The target is the acetolactate synthase small subunit from Candidatus Roizmanbacteria, possibly a single domain of it.

Target sequence: MGVGTESVFKNKFMKKIHTITVISENKPGVLYRIADLFLRRKINVEELHVGKTKNPNISLFTIKIEDHEDVIGKVVKQINKIIEVYEVKYE

Starting minibinder sequence: QPSEGITFNFSEKENFTEEAIQKKLDEAEKQLKEAGLDEDQVPAAKPALPVILQMKARKQEEQ

Backbone model:
């Protein structure tokens, strides 16, 4: 009578708030390209912050997005393809 | 230290008439200049503002 194995993959079916961090050149159009990506993929963005680092030629984006983790992974890969982007990570 | 940069918050409820959108674009352009972006970068960042507002409008429709 052994029952009770529950295989619930809860993270696959729940939207969560993820924070994406982007380090890029401080160049015209980087904000536009990121925002356009979010619009085209219909990403639910909660907050987007962009600011300078200690190096004035480098921008730091901090983006909070509510979605499924697999969507976030795809978005991160697309942001990483932008030529001015040095690094993208999420948590 | 005080934050440097600009934050777009998409959780606010907003009116999305053409007039309200234009006013928001004007205010966002002012905020970019006050955030200390280079004068050359403000005009280049301006095309992102309509896209940011469209993202905000779509979020409102999903409520």
């Amino acid at each position: 009578m052994g029952v009770g194995t529950e295989s619930v993959f809860k993270n696959k079916f729940m939207k969560k708030i993820h924070t994406i961090t982007v380090i890029s050149e401080n160049k015209p159009g980087v904000l536009y390209r990121i925002a356009d990506l979010f619009l085209r993929r219909k990403i639910n963005v909660e907050e987007l912050h962009v600011g300078k680092t200690k190096n004035p030629n480098i921008s730091l984006f901090t983006i909070k997005i509510e979605d499924h983790e697999d969507v976030i992974g795809k978005v991160v890969k697309q942001i990483n393809k932008i030529i001015e982007v040095y690094e993208v990570k999420y948590e | 230290q005080p934050s440097e940069g600009i934050t777009f918050n998409f959780s606010e409820k907003e009116n999305f008439t053409e007039e309200a959108i234009q006013k928001k674009l004007d205010e966002a352009e002012k905020q970019l200049k006050e955030a200390g972006l280079d004068e050359d970068q403000v005009p280049a960042a301006k095309p992102a503002l309509p896209v940011i507002l469209q993202m905000k409008a779509r979020k409102q429709e999903e409520q």

All structures and effects on binding described here are computed, not measured.

## Mutant 1: E4P/G36V

Assuming the binder acquires E4P/G36V, the complex is predicted to be far less stable. In the starting design, binder E4 makes a backbone hydrogen bond to target H49, while binder G36, also in a loop, has no consistent partner. The mutant cannot be placed reliably on the target, so the loss cannot be traced to either edit.

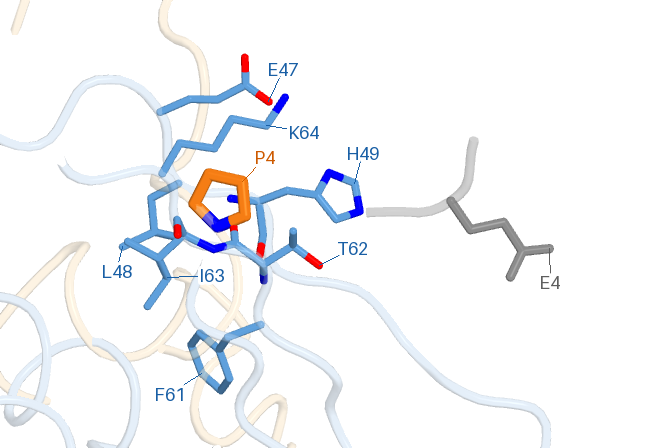
E4P overlaid on the parent pose near target E47, L48 and H49, with the old side chain gray, the new one orange and target residues blue. Dashes in these pictures mark polar contacts in a single prediction; some don't hold up in repeat predictions, and the text doesn't count them.

## Mutant 2: F10L/Q41S

Carrying F10L/Q41S, the binder is expected to bind about as well as the parent sequence. On the binder strand, F10 lies against target V45, E46 and E47; leucine keeps only the V45 packing and the backbone pairing with E46. In the second helix, the shorter S41 gives up the hydrogen bonds from Q41 to target N26. The lost contacts seem dispensable here, but neither edit is kept.

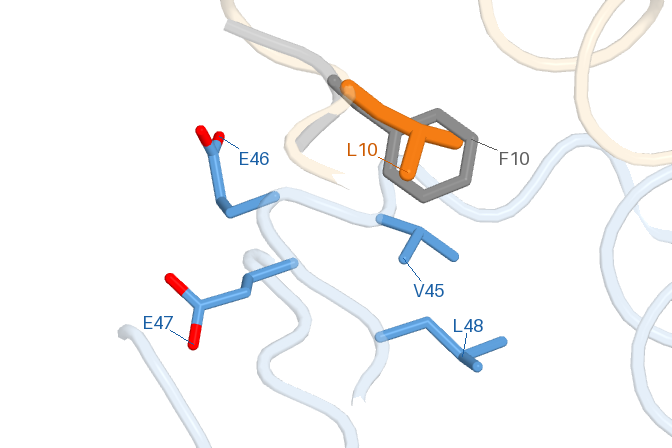
F10L beside target V45, E46, E47 and L48.

## Mutant 3: F16S/M55E

On evaluation, F16S/M55E gives weaker predicted binding than the parent sequence. Binder loop residue F16 has no regular contact, whereas M55, in the second helix, rests on target A35, F38, L39 and V45. A carboxylate on this hydrophobic patch is a plausible cost, although the mutant has no dependable pose and F16S may contribute.

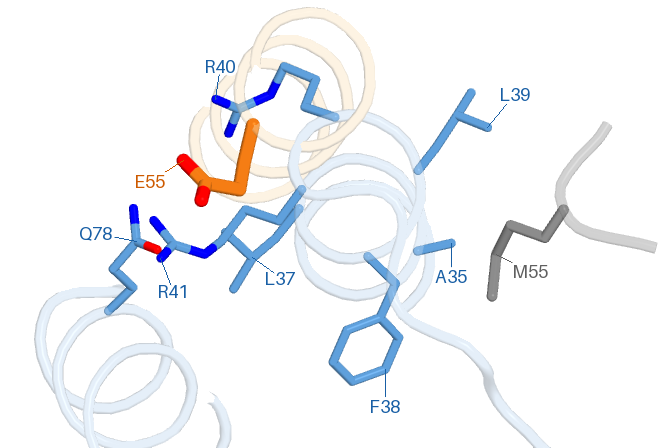
M55E overlaid on the parent pose near target A35, F38 and L39.

## Mutant 4: P47E

With P47E, the binder appears in the model to bind more tightly. Proline at this second-helix position only grazes target Y32; glutamate packs against that ring and hydrogen-bonds to the backbone of target G29. Removing proline may also regularize the helix. Elsewhere, binder E4 gains backbone pairing with target K52 and binder F10 reaches target L48, while some helix contacts with target N26, P28 and Y32 lapse. P47E enters the parent sequence.

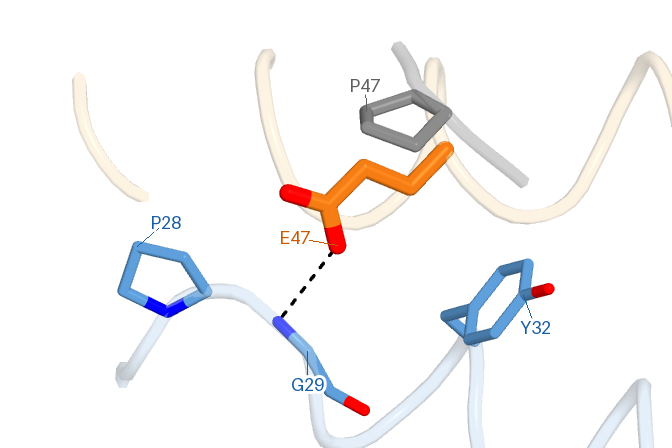
P47E near target P28, G29 and Y32, with the old binder overlaid on the new pose.

## Mutant 5: E4T/I6R

If E4T/I6R is made, predicted binding falls sharply. In the parent sequence, E4 and I6 bond through their backbones to target K52, H49 and V50. No reliable pose emerges for the mutant. Arginine may be a poor neighbor for the nonpolar target V50, but its effect is not separated from that of E4T.

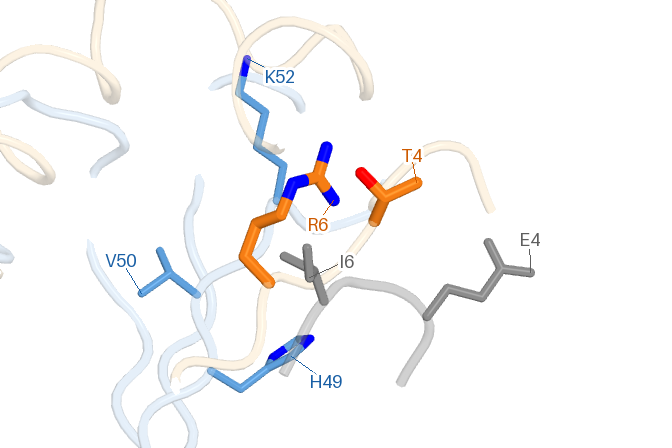
I6R and E4T with target H49, V50 and K52.

## Mutant 6: G36E

Assuming the binder acquires G36E, the modelled complex is about as stable as before. Binder G36 only brushes target K52, and glutamate finds no lasting partner despite that nearby positive charge. Binder Q41 picks up packing against target V50 without evident benefit. The edit is not retained.

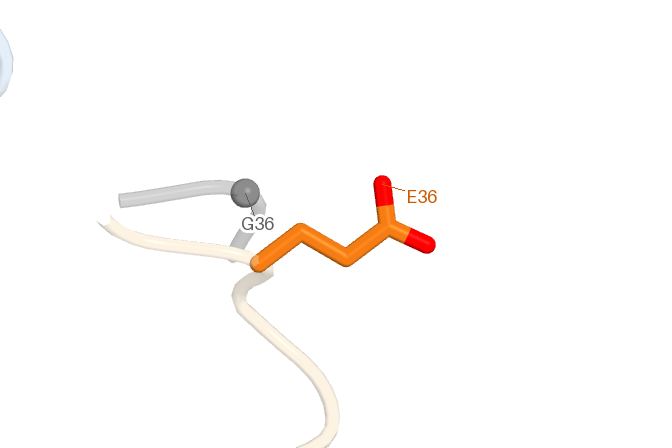
G36E, with no target residue close enough to be drawn.

## Mutant 7: I6V/F10V

Carrying I6V/F10V, the binder is predicted to bind worse than the parent sequence. Both valines preserve the strand's backbone hydrogen bonds. However, binder F10 spans target V45 through L48, while V10 reaches only V45 and E46, and new contacts from binder S11 and Q41 do not compensate. Reduced coverage at position 10 is a possible cause, though leucine there was tolerated in mutant 2.

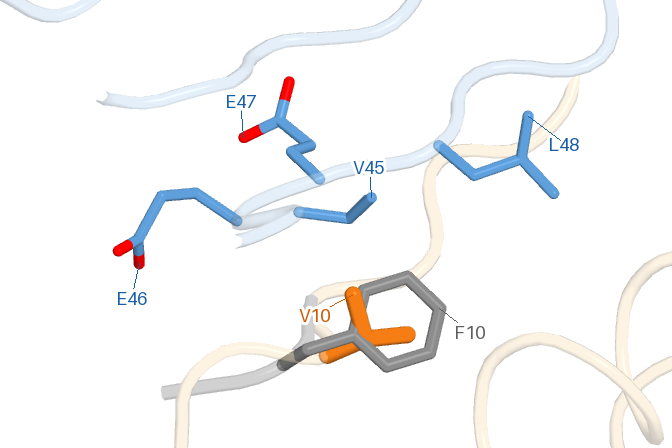
F10V beside target V45, E46, E47 and L48.

## Mutant 8: A48S/M55R

On evaluation, A48S/M55R gives much weaker computed binding than the parent sequence. Both sites are on the second helix, where binder A48 meets target L31 and binder M55 meets target L39 and V45. The mutant's placement is uncertain, but a hydroxyl and a charge probably suit these nonpolar surfaces badly, since both are costly to remove from water.

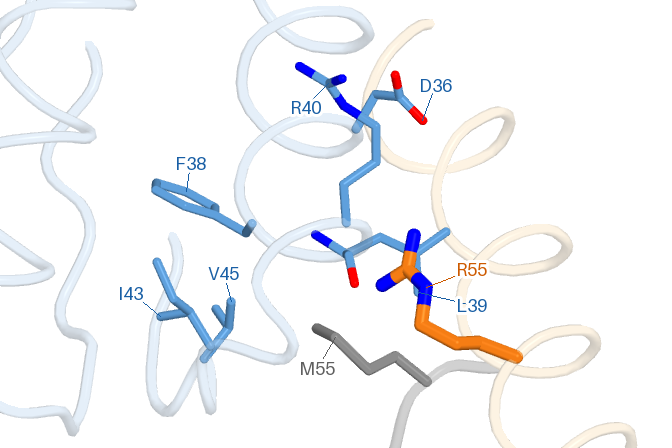
M55R overlaid on the parent pose near target F38, L39 and V45.

## Mutant 9: F8R/M55W

With F8R/M55W, the binder is predicted to hold the target far less tightly. Binder F8 both pairs with the backbone of target L48 and packs against it, while binder M55 covers target L39 and V45. Arginine may spoil the first site, or tryptophan may crowd the second; no trustworthy pose is available to decide.

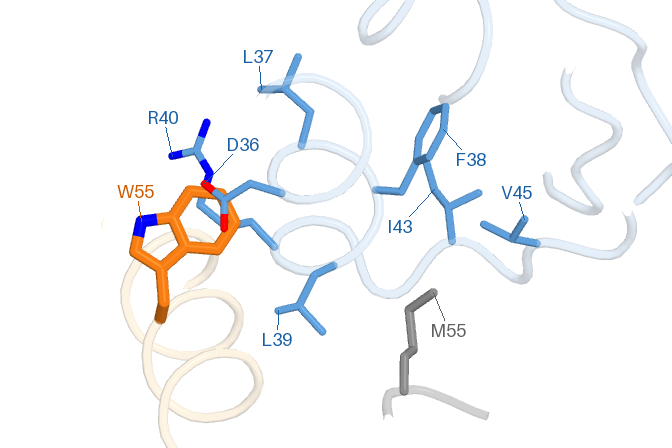
M55W overlaid on the parent pose near target F38, L39 and V45.

## Mutant 10: I6P/S11M

If I6P/S11M is introduced, expected binding drops steeply. Binder I6 makes backbone hydrogen bonds with target H49 and V50, whereas binder S11, in a loop, scarcely reaches target E46. Proline lacks an amide hydrogen and fits strands poorly, so disrupted pairing is a reasonable inference, though the mutant's contacts are unresolved.

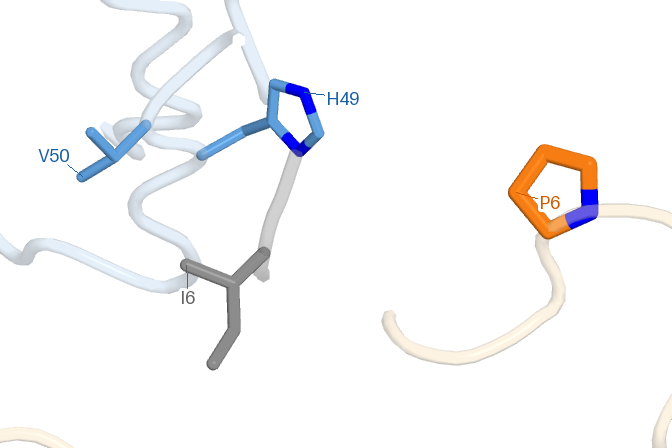
I6P overlaid on the parent pose beside target H49 and V50.

## Mutant 11: E12F/I52L

Assuming the binder acquires E12F/I52L, the complex is computed to be much less stable. Binder loop residue E12 sits near the like charges of target E46 and E66, and binder I52, in the second helix, contacts target A35 and V45. Removing a repulsion and exchanging similar side chains both look benign. With no reliable mutant pose, the contacts leave this result unexplained.

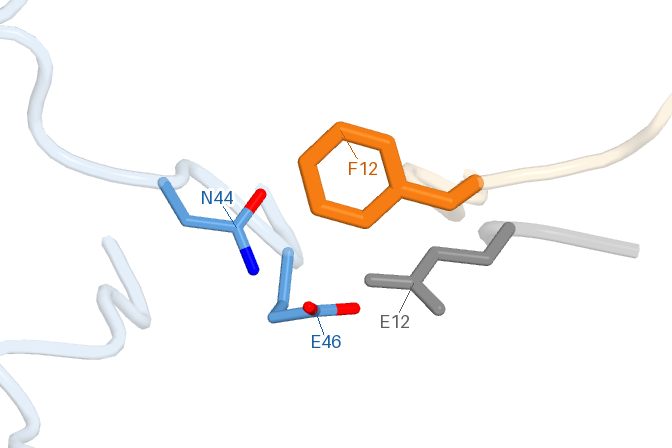
E12F overlaid on the parent pose near target N44 and E46.

## Mutant 12: I6A/L37R

Carrying I6A/L37R, the binder is expected to bind less well than the parent sequence. Binder loop residue L37 leans on target V50 and K52, and binder I6 pairs with the same V50. The edits may strip nonpolar cover from that valine while bringing a positive charge near the lysine, but the mutant cannot be positioned with confidence.

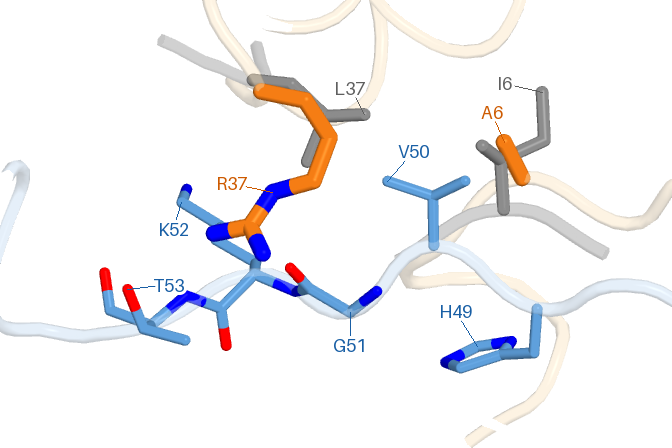
L37R and I6A overlaid on the parent pose near target H49, V50 and K52.

## Mutant 13: E4Q/E47V

On evaluation, E4Q/E47V weakens predicted binding relative to the parent sequence. Binder Q4 retains the backbone pairing with target K52. Binder V47 still touches target Y32 but cannot reproduce glutamate's hydrogen bond to the target G29 backbone. That bond may matter, although the edits are not separated and the binder also loses the contacts from I6 to target H49 and from M55 to target V45.

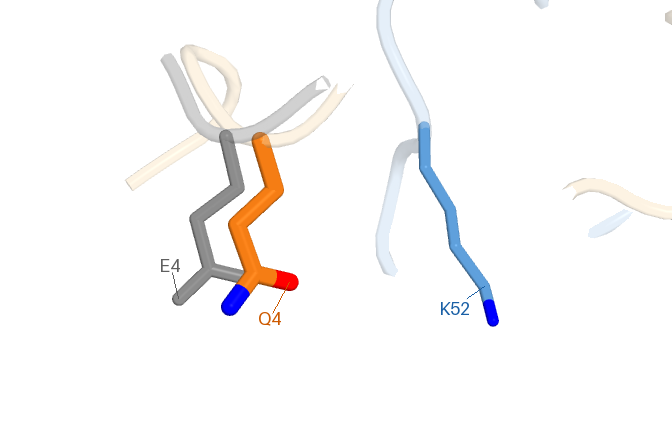
E4Q beside target K52.

## Mutant 14: I6V/N9R

With I6V/N9R, the modelled binder appears to grip the target more tightly. Binder V6 keeps the backbone bonds to target H49 and V50. Further along the strand, N9 only skims target E46 and E47, whereas R9 lies along target E47 and forms a salt bridge with it. Binder E12 also no longer sits close to target E46. Charge complementarity is the likeliest explanation, though N9R is not tested alone. Both edits join the parent sequence.

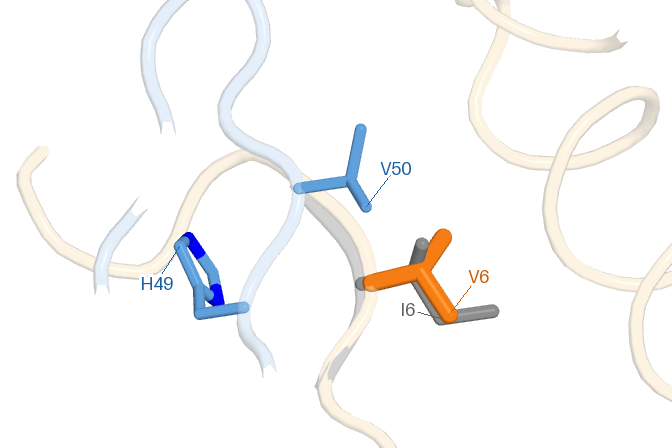
I6V beside target H49 and V50.

## Mutant 15: E4P/P43I

If E4P/P43I is made, predicted binding goes up. Binder P4 preserves the backbone bond with target K52, so proline is compatible with this loop in the present background, despite mutant 1. In the second helix, I43 turns a marginal contact with target P28 into nonpolar packing, and binder D40 settles against the same ring. The share of each edit is unknown, and both are carried forward.

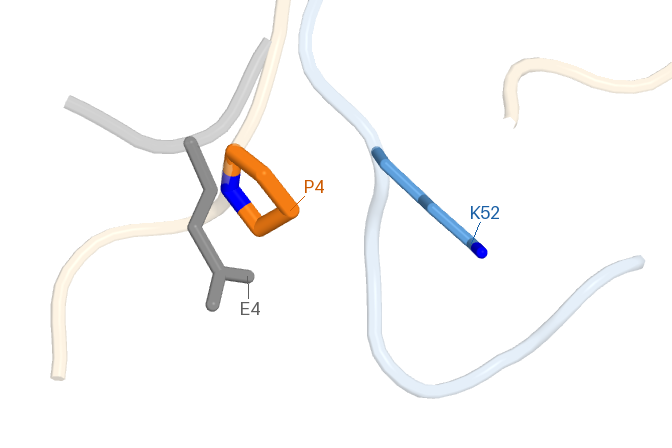
E4P beside target K52.

## Mutant 16: D40Y

Carrying D40Y, the binder is predicted to bind much like the parent sequence. Binder D40, early in the second helix, contacts target P28, and tyrosine extends that packing to target N26. Extra bulk against this partly polar loop seems to bring little, and the edit is not adopted.

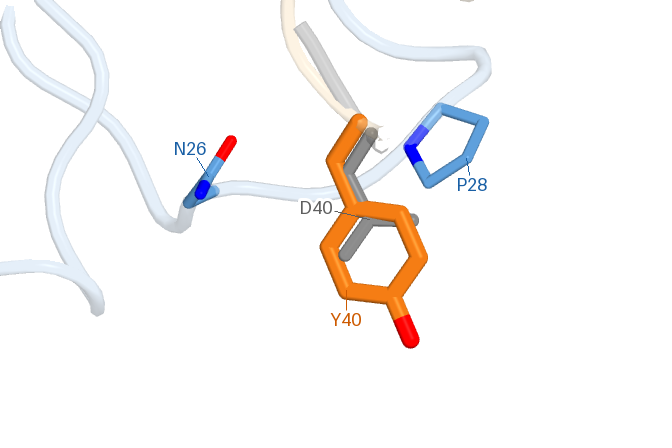
D40Y beside target N26 and P28.

## Mutant 17: D40N/I52F

On evaluation, D40N/I52F gives stronger predicted binding than the parent sequence. Binder N40 keeps the contact with target P28 and adds packing against target N26 and a hydrogen bond to its backbone. Binder I52 by now touches only target V45, whereas F52 also reaches A35, F38 and L48, apparently filling the hydrophobic space between the target's helix and strand. Binder Q41 loses a hydrogen bond to target G51. Either edit could supply the gain, and both are kept.

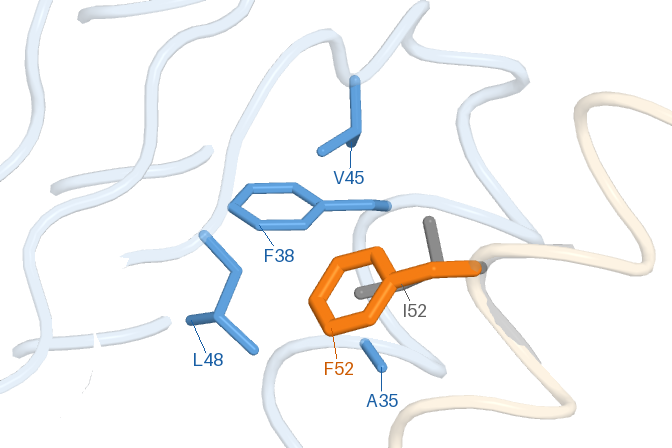
I52F among target A35, F38, V45 and L48.

## Final design and target preferences

Mutant 17 is the best design overall. It carries E4P/I6V/N9R/D40N/P43I/P47E/I52F, has a confidently modelled interface, and is predicted to bind far better than the starting design.

Final sequence: QPSPGVTFRFSEKENFTEEAIQKKLDEAEKQLKEAGLDENQVIAAKEALPVFLQMKARKQEEQ

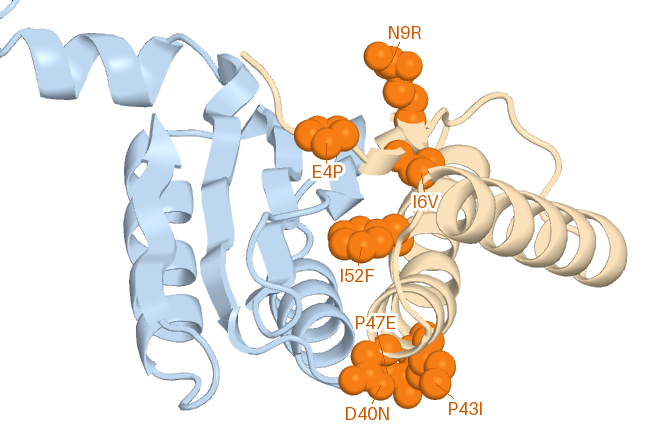
The final complex, with the target pale blue, the binder pale orange and side chains that differ from the start as orange spheres.

The predictions favor a binder that pairs a strand with the target's strand edge and lays a helix over the adjacent hydrophobic patch. Binder positions 4, 6, 8 and 10 supply backbone hydrogen bonds to target K52, V50, L48 and E46, respectively. The favored strand has valine or isoleucine at 6, phenylalanine at 8, a large hydrophobic residue at 10, and arginine at 9 opposite target E47.

On the binder helix, the predictions favor nonpolar A48, V51, F52 and M55 against target L31, A35, F38, L39 and V45. The target loop from N26 to G29 suits a mixture: hydrophobic packing from binder I43, and side chains that hydrogen-bond to its backbone, as binder N40 and E47 do. Of the gains, only P47E is isolated.

The predictions argue against charge at binder positions 6, 8, 37 and 55, proline within the paired strand, and valine at 10 or 47, although each of these cautions rests on paired edits.